Client: The target is an HMA domain-containing protein from Heyndrickxia: MENMTVYAKNATDPSQIQLIEHELKKMDGIERVLSDTNDGEIKIEFNPGQLTQREIITKMEELNVHLILEE

The starting binder is a nanobody: DVQLVESGGGLVQPGGSLRLSCAASESISDIYAMAWYRQGPGEQRELVAVIISGDGTYYADSVKGRFTISRDNAKNMVYLLMSNLRPEDTAVYYCNRAFAEPWGQGTQVTVSS

Predicted complex (target, then binder):
């Protein structure tokens, strides 16, 4: 299991954050998604044998969601 | 740039129905997600419904079961069918790509008790 922390630059409304969580949780290989609607921080736990960071970022970009990866 | 023109708003009694239309200036077939938003008097703009390419739809809890979003890619149209309208549904309704700016003029929906 790997973790990544991202910020959703353009999602400030609780319904928008819920949509992002919903779409992330549909991806095979996502174990947990925890979000903070106050600052747009999203913590994602995923299986690297099924899903890569790039695939997660690319999926969100299809929704026009611009993620900023925290290192 | 895709221009989006909302229409179909109006004055309606509680319990009534309206169908909103969103006409795009360009093809929307390549756009992954189209959405309806609304902003009521003195309120922040909120996401109402999303239609995702393929088959996915999402609705805000406040409208689930009452509103239906659809799209017609051949006509470059997105629709919002609103049923069982309530006074709290009174707002300017906007159509756009999900998570995108800028916003158009919107269409006013007024549900008068």
């Amino acid at each position: 299991m790997e973790n990544m922390t991202v910020y959703a630059k353009n999602a400030t409304d609780p319904s928008q954050i819920q949509l992002i969580e919903h779409e992330l949780k549909k991806m095979d290989g996502i174990e947990r998604v925890l979000s903070d609607t106050n600052d747009g921080e999203i913590k994602i736990e995923f299986n690297p044998g099924q899903l890569t960071q790039r695939e997660i970022i690319t999926k969100m970009e299809e929704l026009n969601v611009h993620l900023i990866l925290e290192e | 740039d895709v221009q989006l023109v909302e229409s179909g708003g109006g004055l309606v009694q509680p319990g009534g129905s309206l169908r909103l239309s969103c006409a795009a200036s360009e093809s929307i077939s390549d756009i992954y997600a189209m959405a309806w938003y609304r902003q009521g008097p003195g309120e922040q703009r909120e996401l109402v419904a999303v239609i995702i390419s393929g088959d996915g739809t999402y609705y805000a809890d406040s409208v689930k079961g009452r509103f239906t979003i659809s799209r017609d890619n051949a006509k470059n149209m997105v629709y919002l069918l609103m049923s069982n309208l309530r006074p709290e549904d009174t707002a300017v309704y906007y159509c756009n790509r999900a998570f995108a700016e800028p916003w158009g003029q919107g269409t006013q929906v007024t549900v008068s008790s």

Where does it sit?

Consultant: On a largely helical face of the target, where hydrophobic Leu19, Ile20 and Leu63 lie among polar residues such as Gln16, His22 and Glu23, with Asn10 and Asn64 in adjoining loops. Numbering is sequential along each chain, with no antibody scheme. All structures and effects on binding here come from prediction, not laboratory measurement.

Client: Binder Asp55, in CDR2, has no steady contact with the target. Does D55V retain, exceed or fall short of the starting design's binding?

Consultant: It is predicted to fall short. The variant has no reliable pose, which the contacts don't explain.

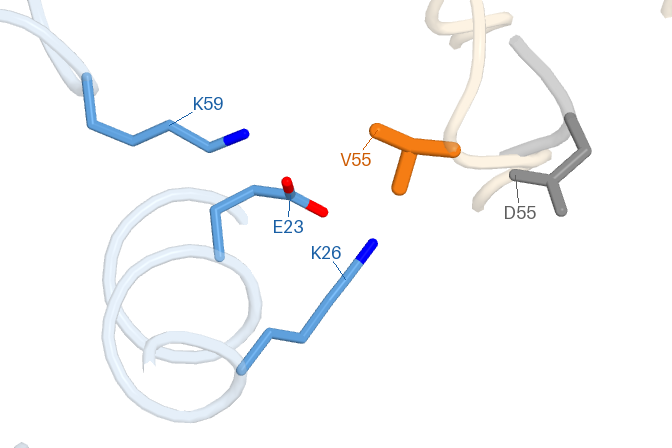
D55V with target Glu23, Lys26 and Lys59; close-ups show the old side chain in gray, the new in orange and target residues in blue. In every panel, a dashed line is a polar contact in that particular model; the discussion ignores those that don't recur across predictions.

Client: Binder Ile52, also in CDR2, rests against target Leu63. Would you keep I52A or drop it?

Consultant: Drop it; predicted binding suffers, and the binder's placement becomes uncertain. Alanine is probably too short to cover that leucine.

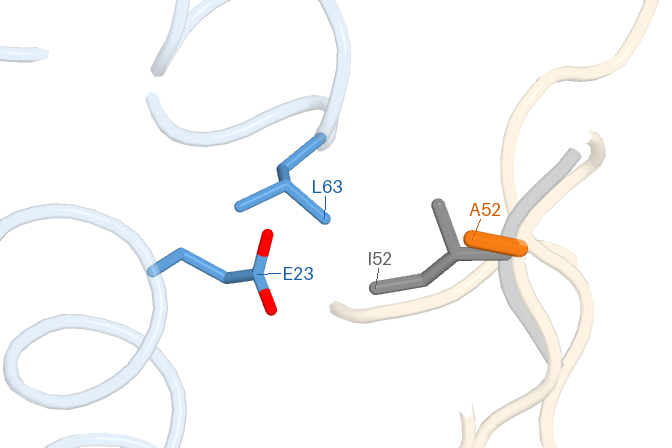
I52A with target Glu23 and Leu63.

Client: Tyr58 in CDR2 hydrogen-bonds to target Gln18 and lies against Leu19. Does Y58I strengthen or weaken the complex?

Consultant: It weakens it in the prediction, leaving no convincing pose. Isoleucine is hydrophobic, but has no hydroxyl to offer this partly polar edge, which may be the problem.

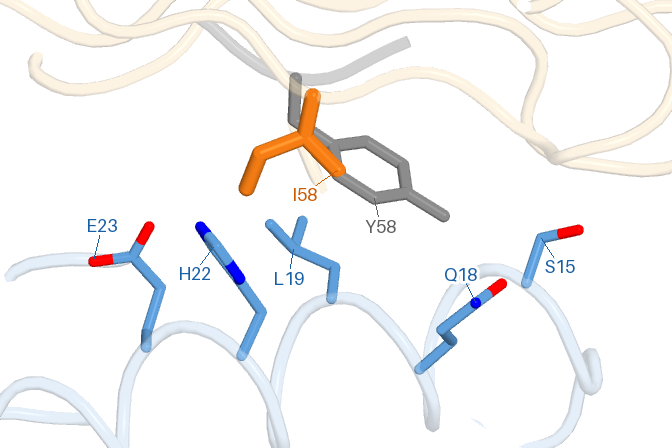
Y58I with target Gln18, Leu19 and His22.

Client: How does Y58D, replacing that same tyrosine, compare with the start?

Consultant: Its computed binding falls short, with no dependable pose. Aspartate can accept hydrogen bonds, but it gives up the ring and may put a negative charge too near target Glu23.

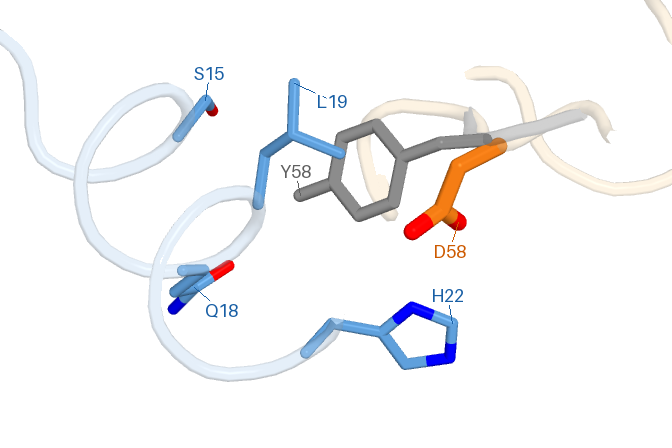
Y58D with target Gln18, Leu19 and His22.

Client: Take Y58S together with F99V. Phe99, in CDR3, touches target Ala11, Gln16, Leu19, Ile20, Asn64 and Val65, and its backbone bonds to Asn10 and Asn64. Keep the pair or drop it?

Consultant: Keep it; predicted binding improves, and this becomes the working design. The pose shifts. Ser58 hydrogen-bonds to target His22 and Glu23. Val99 keeps both backbone bonds, adds one to the backbone of Leu63, and nestles among Asn10, Ala11, Gln16, Ile20 and Val65. In the binder's framework, Tyr37 takes over from Leu47 in packing against target Ser15 and Gln16, and Arg45 gains a salt bridge to Asp13. Smaller side chains may let the binder settle differently, but neither change can take the credit alone.

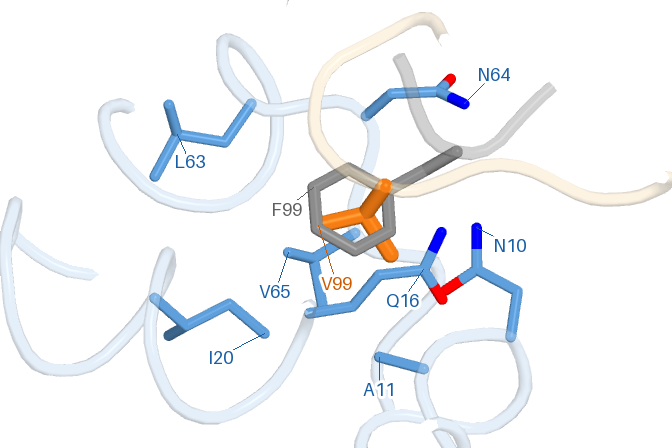
F99V with target Asn10, Ala11, Ile20, Leu63, Asn64 and Val65.

Client: With Val99 now in that pocket, what does V99Q do to the complex?

Consultant: It is expected to weaken it greatly, and no clear pose emerges. A longer, polar side chain likely suits the space by target Ile20 and Val65 poorly.

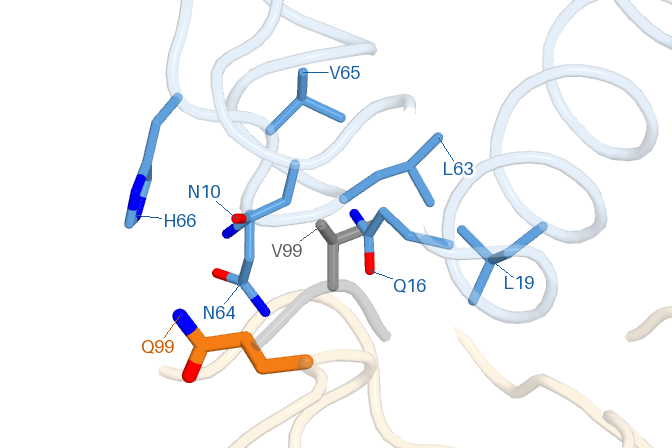
V99Q with target Asn10, Gln16, Leu63 and Asn64.

Client: Asp55 still has no steady partner. How does D55V measure up when made in the working design?

Consultant: It exceeds that design's predicted binding and is carried forward. Val55 only grazes target Lys59, while binder Ala33 gains contact with Leu63. The benefit may be indirect, and since the same change hurt earlier, it seems to depend on the shifted pose.

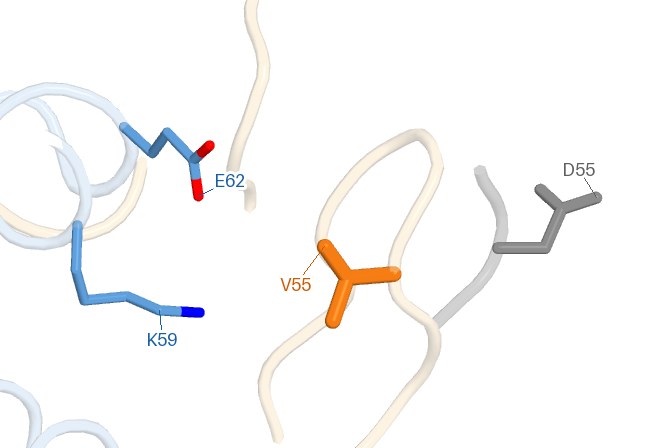
D55V with target Lys59 and Glu62.

Client: Ser58 at this point hydrogen-bonds to target Glu23. Would you keep S58T?

Consultant: Drop it; modelled binding suffers. Thr58 holds the Glu23 bond, adds one to Lys26 and leans on His22, so the contacts don't account for the loss.

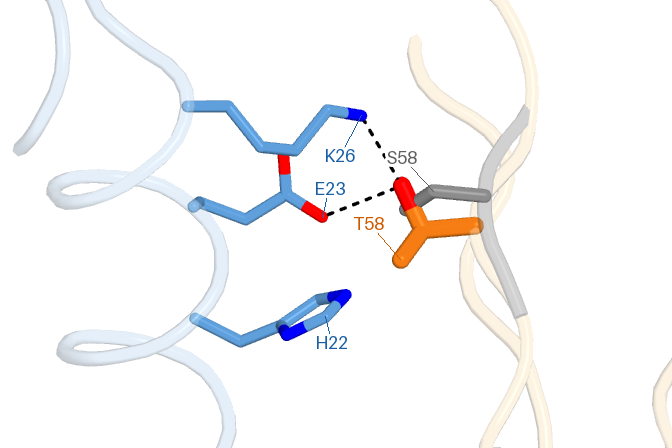
S58T with target His22, Glu23 and Lys26.

Client: Ala33, in CDR1, sits against target Leu63. Does A33M strengthen or weaken the complex?

Consultant: It weakens it sharply in the prediction, with no trustworthy pose. There is probably no room for methionine where alanine already reaches the target.

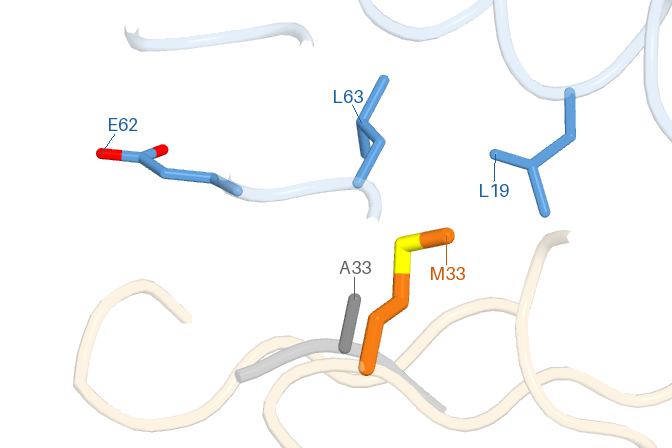
A33M with target Leu19, Glu62 and Leu63.

Client: Tyr59 in CDR2 just brushes target His22. Does Y59T retain the working design's binding?

Consultant: It is predicted to retain it, more or less. Thr59 brushes His22 too, though binder Glu101 loses its packing on target Thr12. The position seems peripheral, and the working design keeps tyrosine.

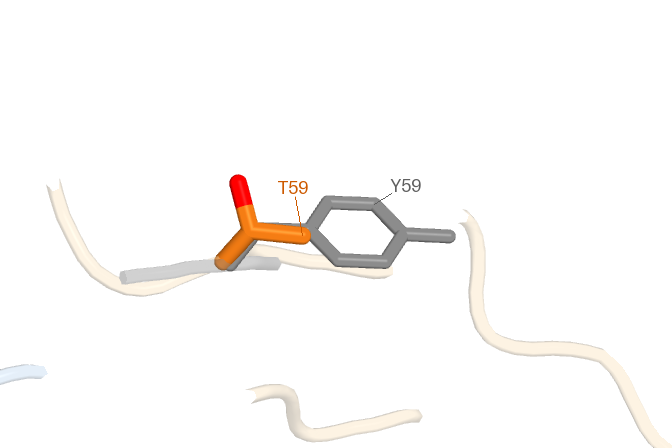
Y59T, with no target residue close enough to be drawn.

Client: Val50 in CDR2 touches target Leu19, and the backbone of Ala100 in CDR3 bonds to Gln16. Keep or drop V50I with A100L?

Consultant: Drop them; predicted binding suffers badly, and the binder finds no settled position. Both add bulk where the fit may already be close, but either could be responsible.

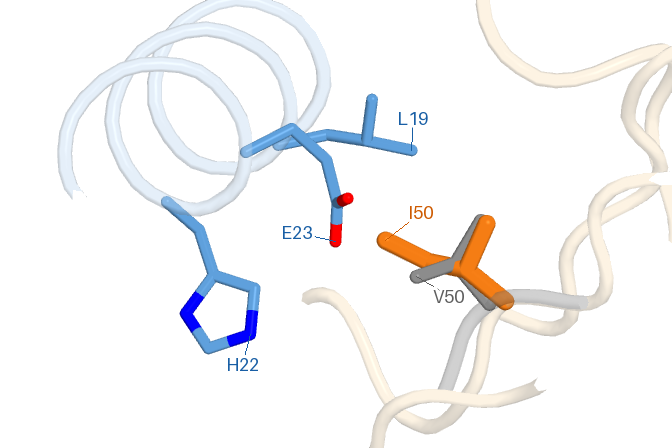
V50I with target Leu19, His22 and Glu23.

Client: Val55 grazes target Lys59, and Ala98 in CDR3 lies against Leu19 and Leu63. What do V55I and A98L do together?

Consultant: They are computed to weaken the complex greatly, leaving the pose uncertain. Crowding at position 98 is plausible, though the two changes can't be separated.

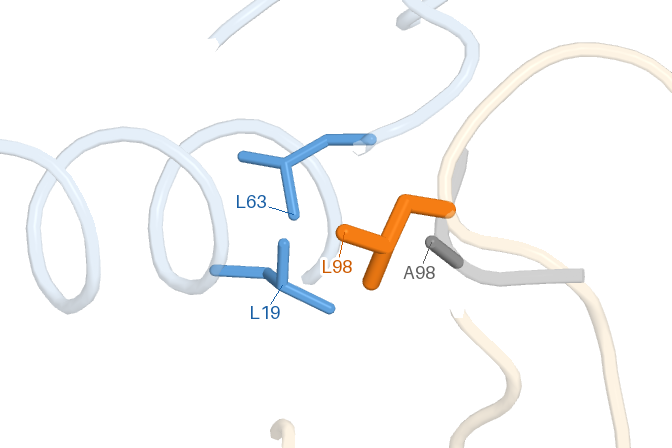
A98L with target Leu19 and Leu63.

Client: S58A removes the hydroxyl that bonds to target Glu23. How does it compare?

Consultant: Its predicted binding falls far short, without a reliable pose. That suggests the hydroxyl matters, although threonine shows that having one isn't sufficient.

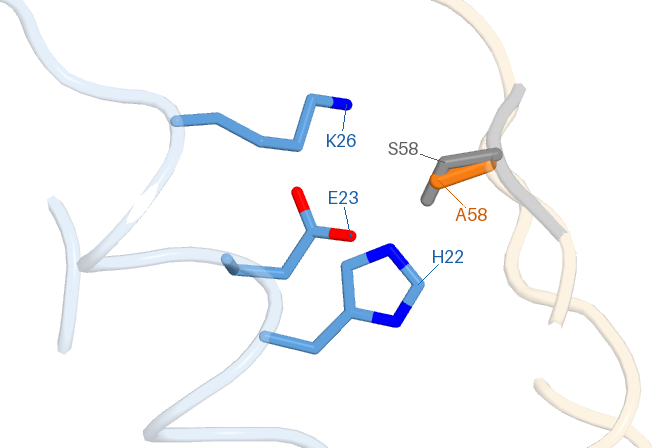
S58A with target His22, Glu23 and Lys26.

Client: Binder Ala35 hardly reaches target Leu19. Would you keep A35V?

Consultant: Keep it; expected binding improves, and it joins the working design. Val35 now packs against Leu19, its two extra carbons probably filling a small gap beside that hydrophobic residue.

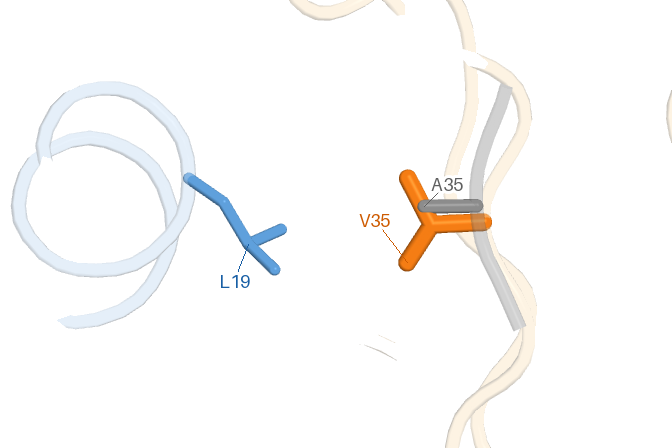
A35V with target Leu19.

Client: Val99 still has its pocket and its three backbone partners. Does V99F, restoring the original residue, strengthen or weaken the complex?

Consultant: It weakens it severely in the prediction, and no firm pose remains. Phenylalanine fit the starting arrangement, but the ring is probably too large for the shifted one.

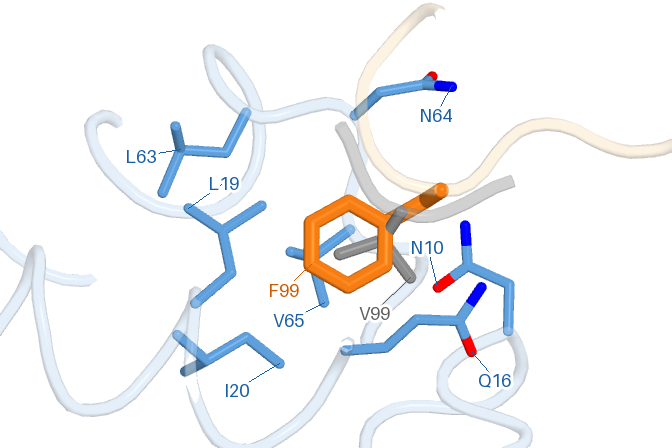
V99F with target Asn10, Leu19, Ile20, Leu63 and Asn64.

Client: And V99I, which adds just one carbon to that valine?

Consultant: It falls far short of the working design's predicted binding. Ile99 keeps the backbone bonds and gains packing on target Leu19 and Leu63, but loses Val65. The contacts alone don't explain so large a drop; the pocket may be very particular about size.

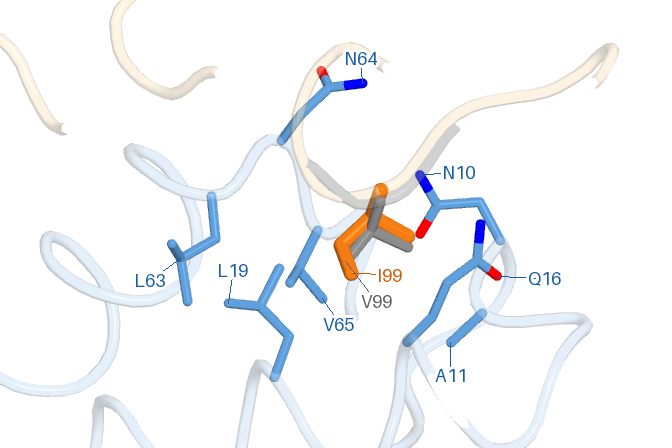
V99I with target Asn10, Leu19, Leu63, Asn64 and Val65.

Client: Which design comes out best overall?

Consultant: The one carrying A35V, D55V, Y58S and F99V. It is predicted to bind far better than the start, with moderate confidence in the modelled interface. Its sequence is: DVQLVESGGGLVQPGGSLRLSCAASESISDIYAMVWYRQGPGEQRELVAVIISGVGTSYADSVKGRFTISRDNAKNMVYLLMSNLRPEDTAVYYCNRAVAEPWGQGTQVTVSS

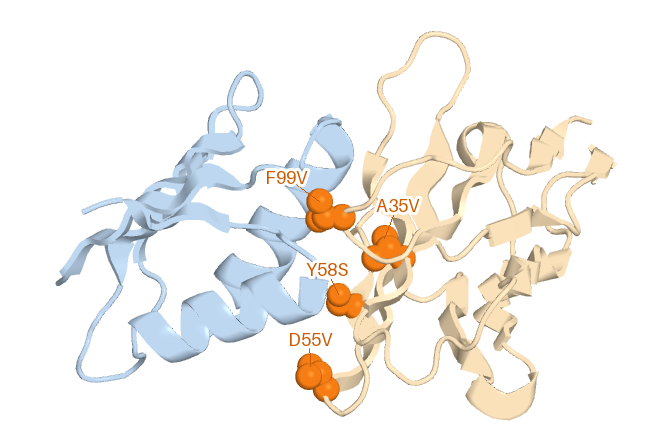
The whole final complex, target in pale blue and binder in pale orange, with side chains that differ from the start as orange spheres.

Client: So what does this target want from a binder?

Consultant: The predictions favor compact hydrophobic side chains over its two leucines: binder Val35 and Val50 on Leu19, and Ala33 and Ala98 on Leu63. They favor valine at binder position 99, filling the pocket by target Ile20 and Val65 while its backbone bonds to Asn10, Leu63 and Asn64. At the polar edge they favor Ser58, bonded to target Glu23. Binder Tyr37, Arg45, Leu47 and Trp103 add framework contacts, including Arg45's salt bridge to target Asp13. Val55 helps only in the later background, and position 59 tolerates threonine.

They disfavor methionine at 33, anything tried in place of Val99 or Ser58, and the paired enlargements at 50 and 100 or 55 and 98. Trimming Ile52 to alanine also hurt in the starting design. Extra bulk looks most useful where there is a gap to fill, as at 35, and more contacts need not mean better predicted binding.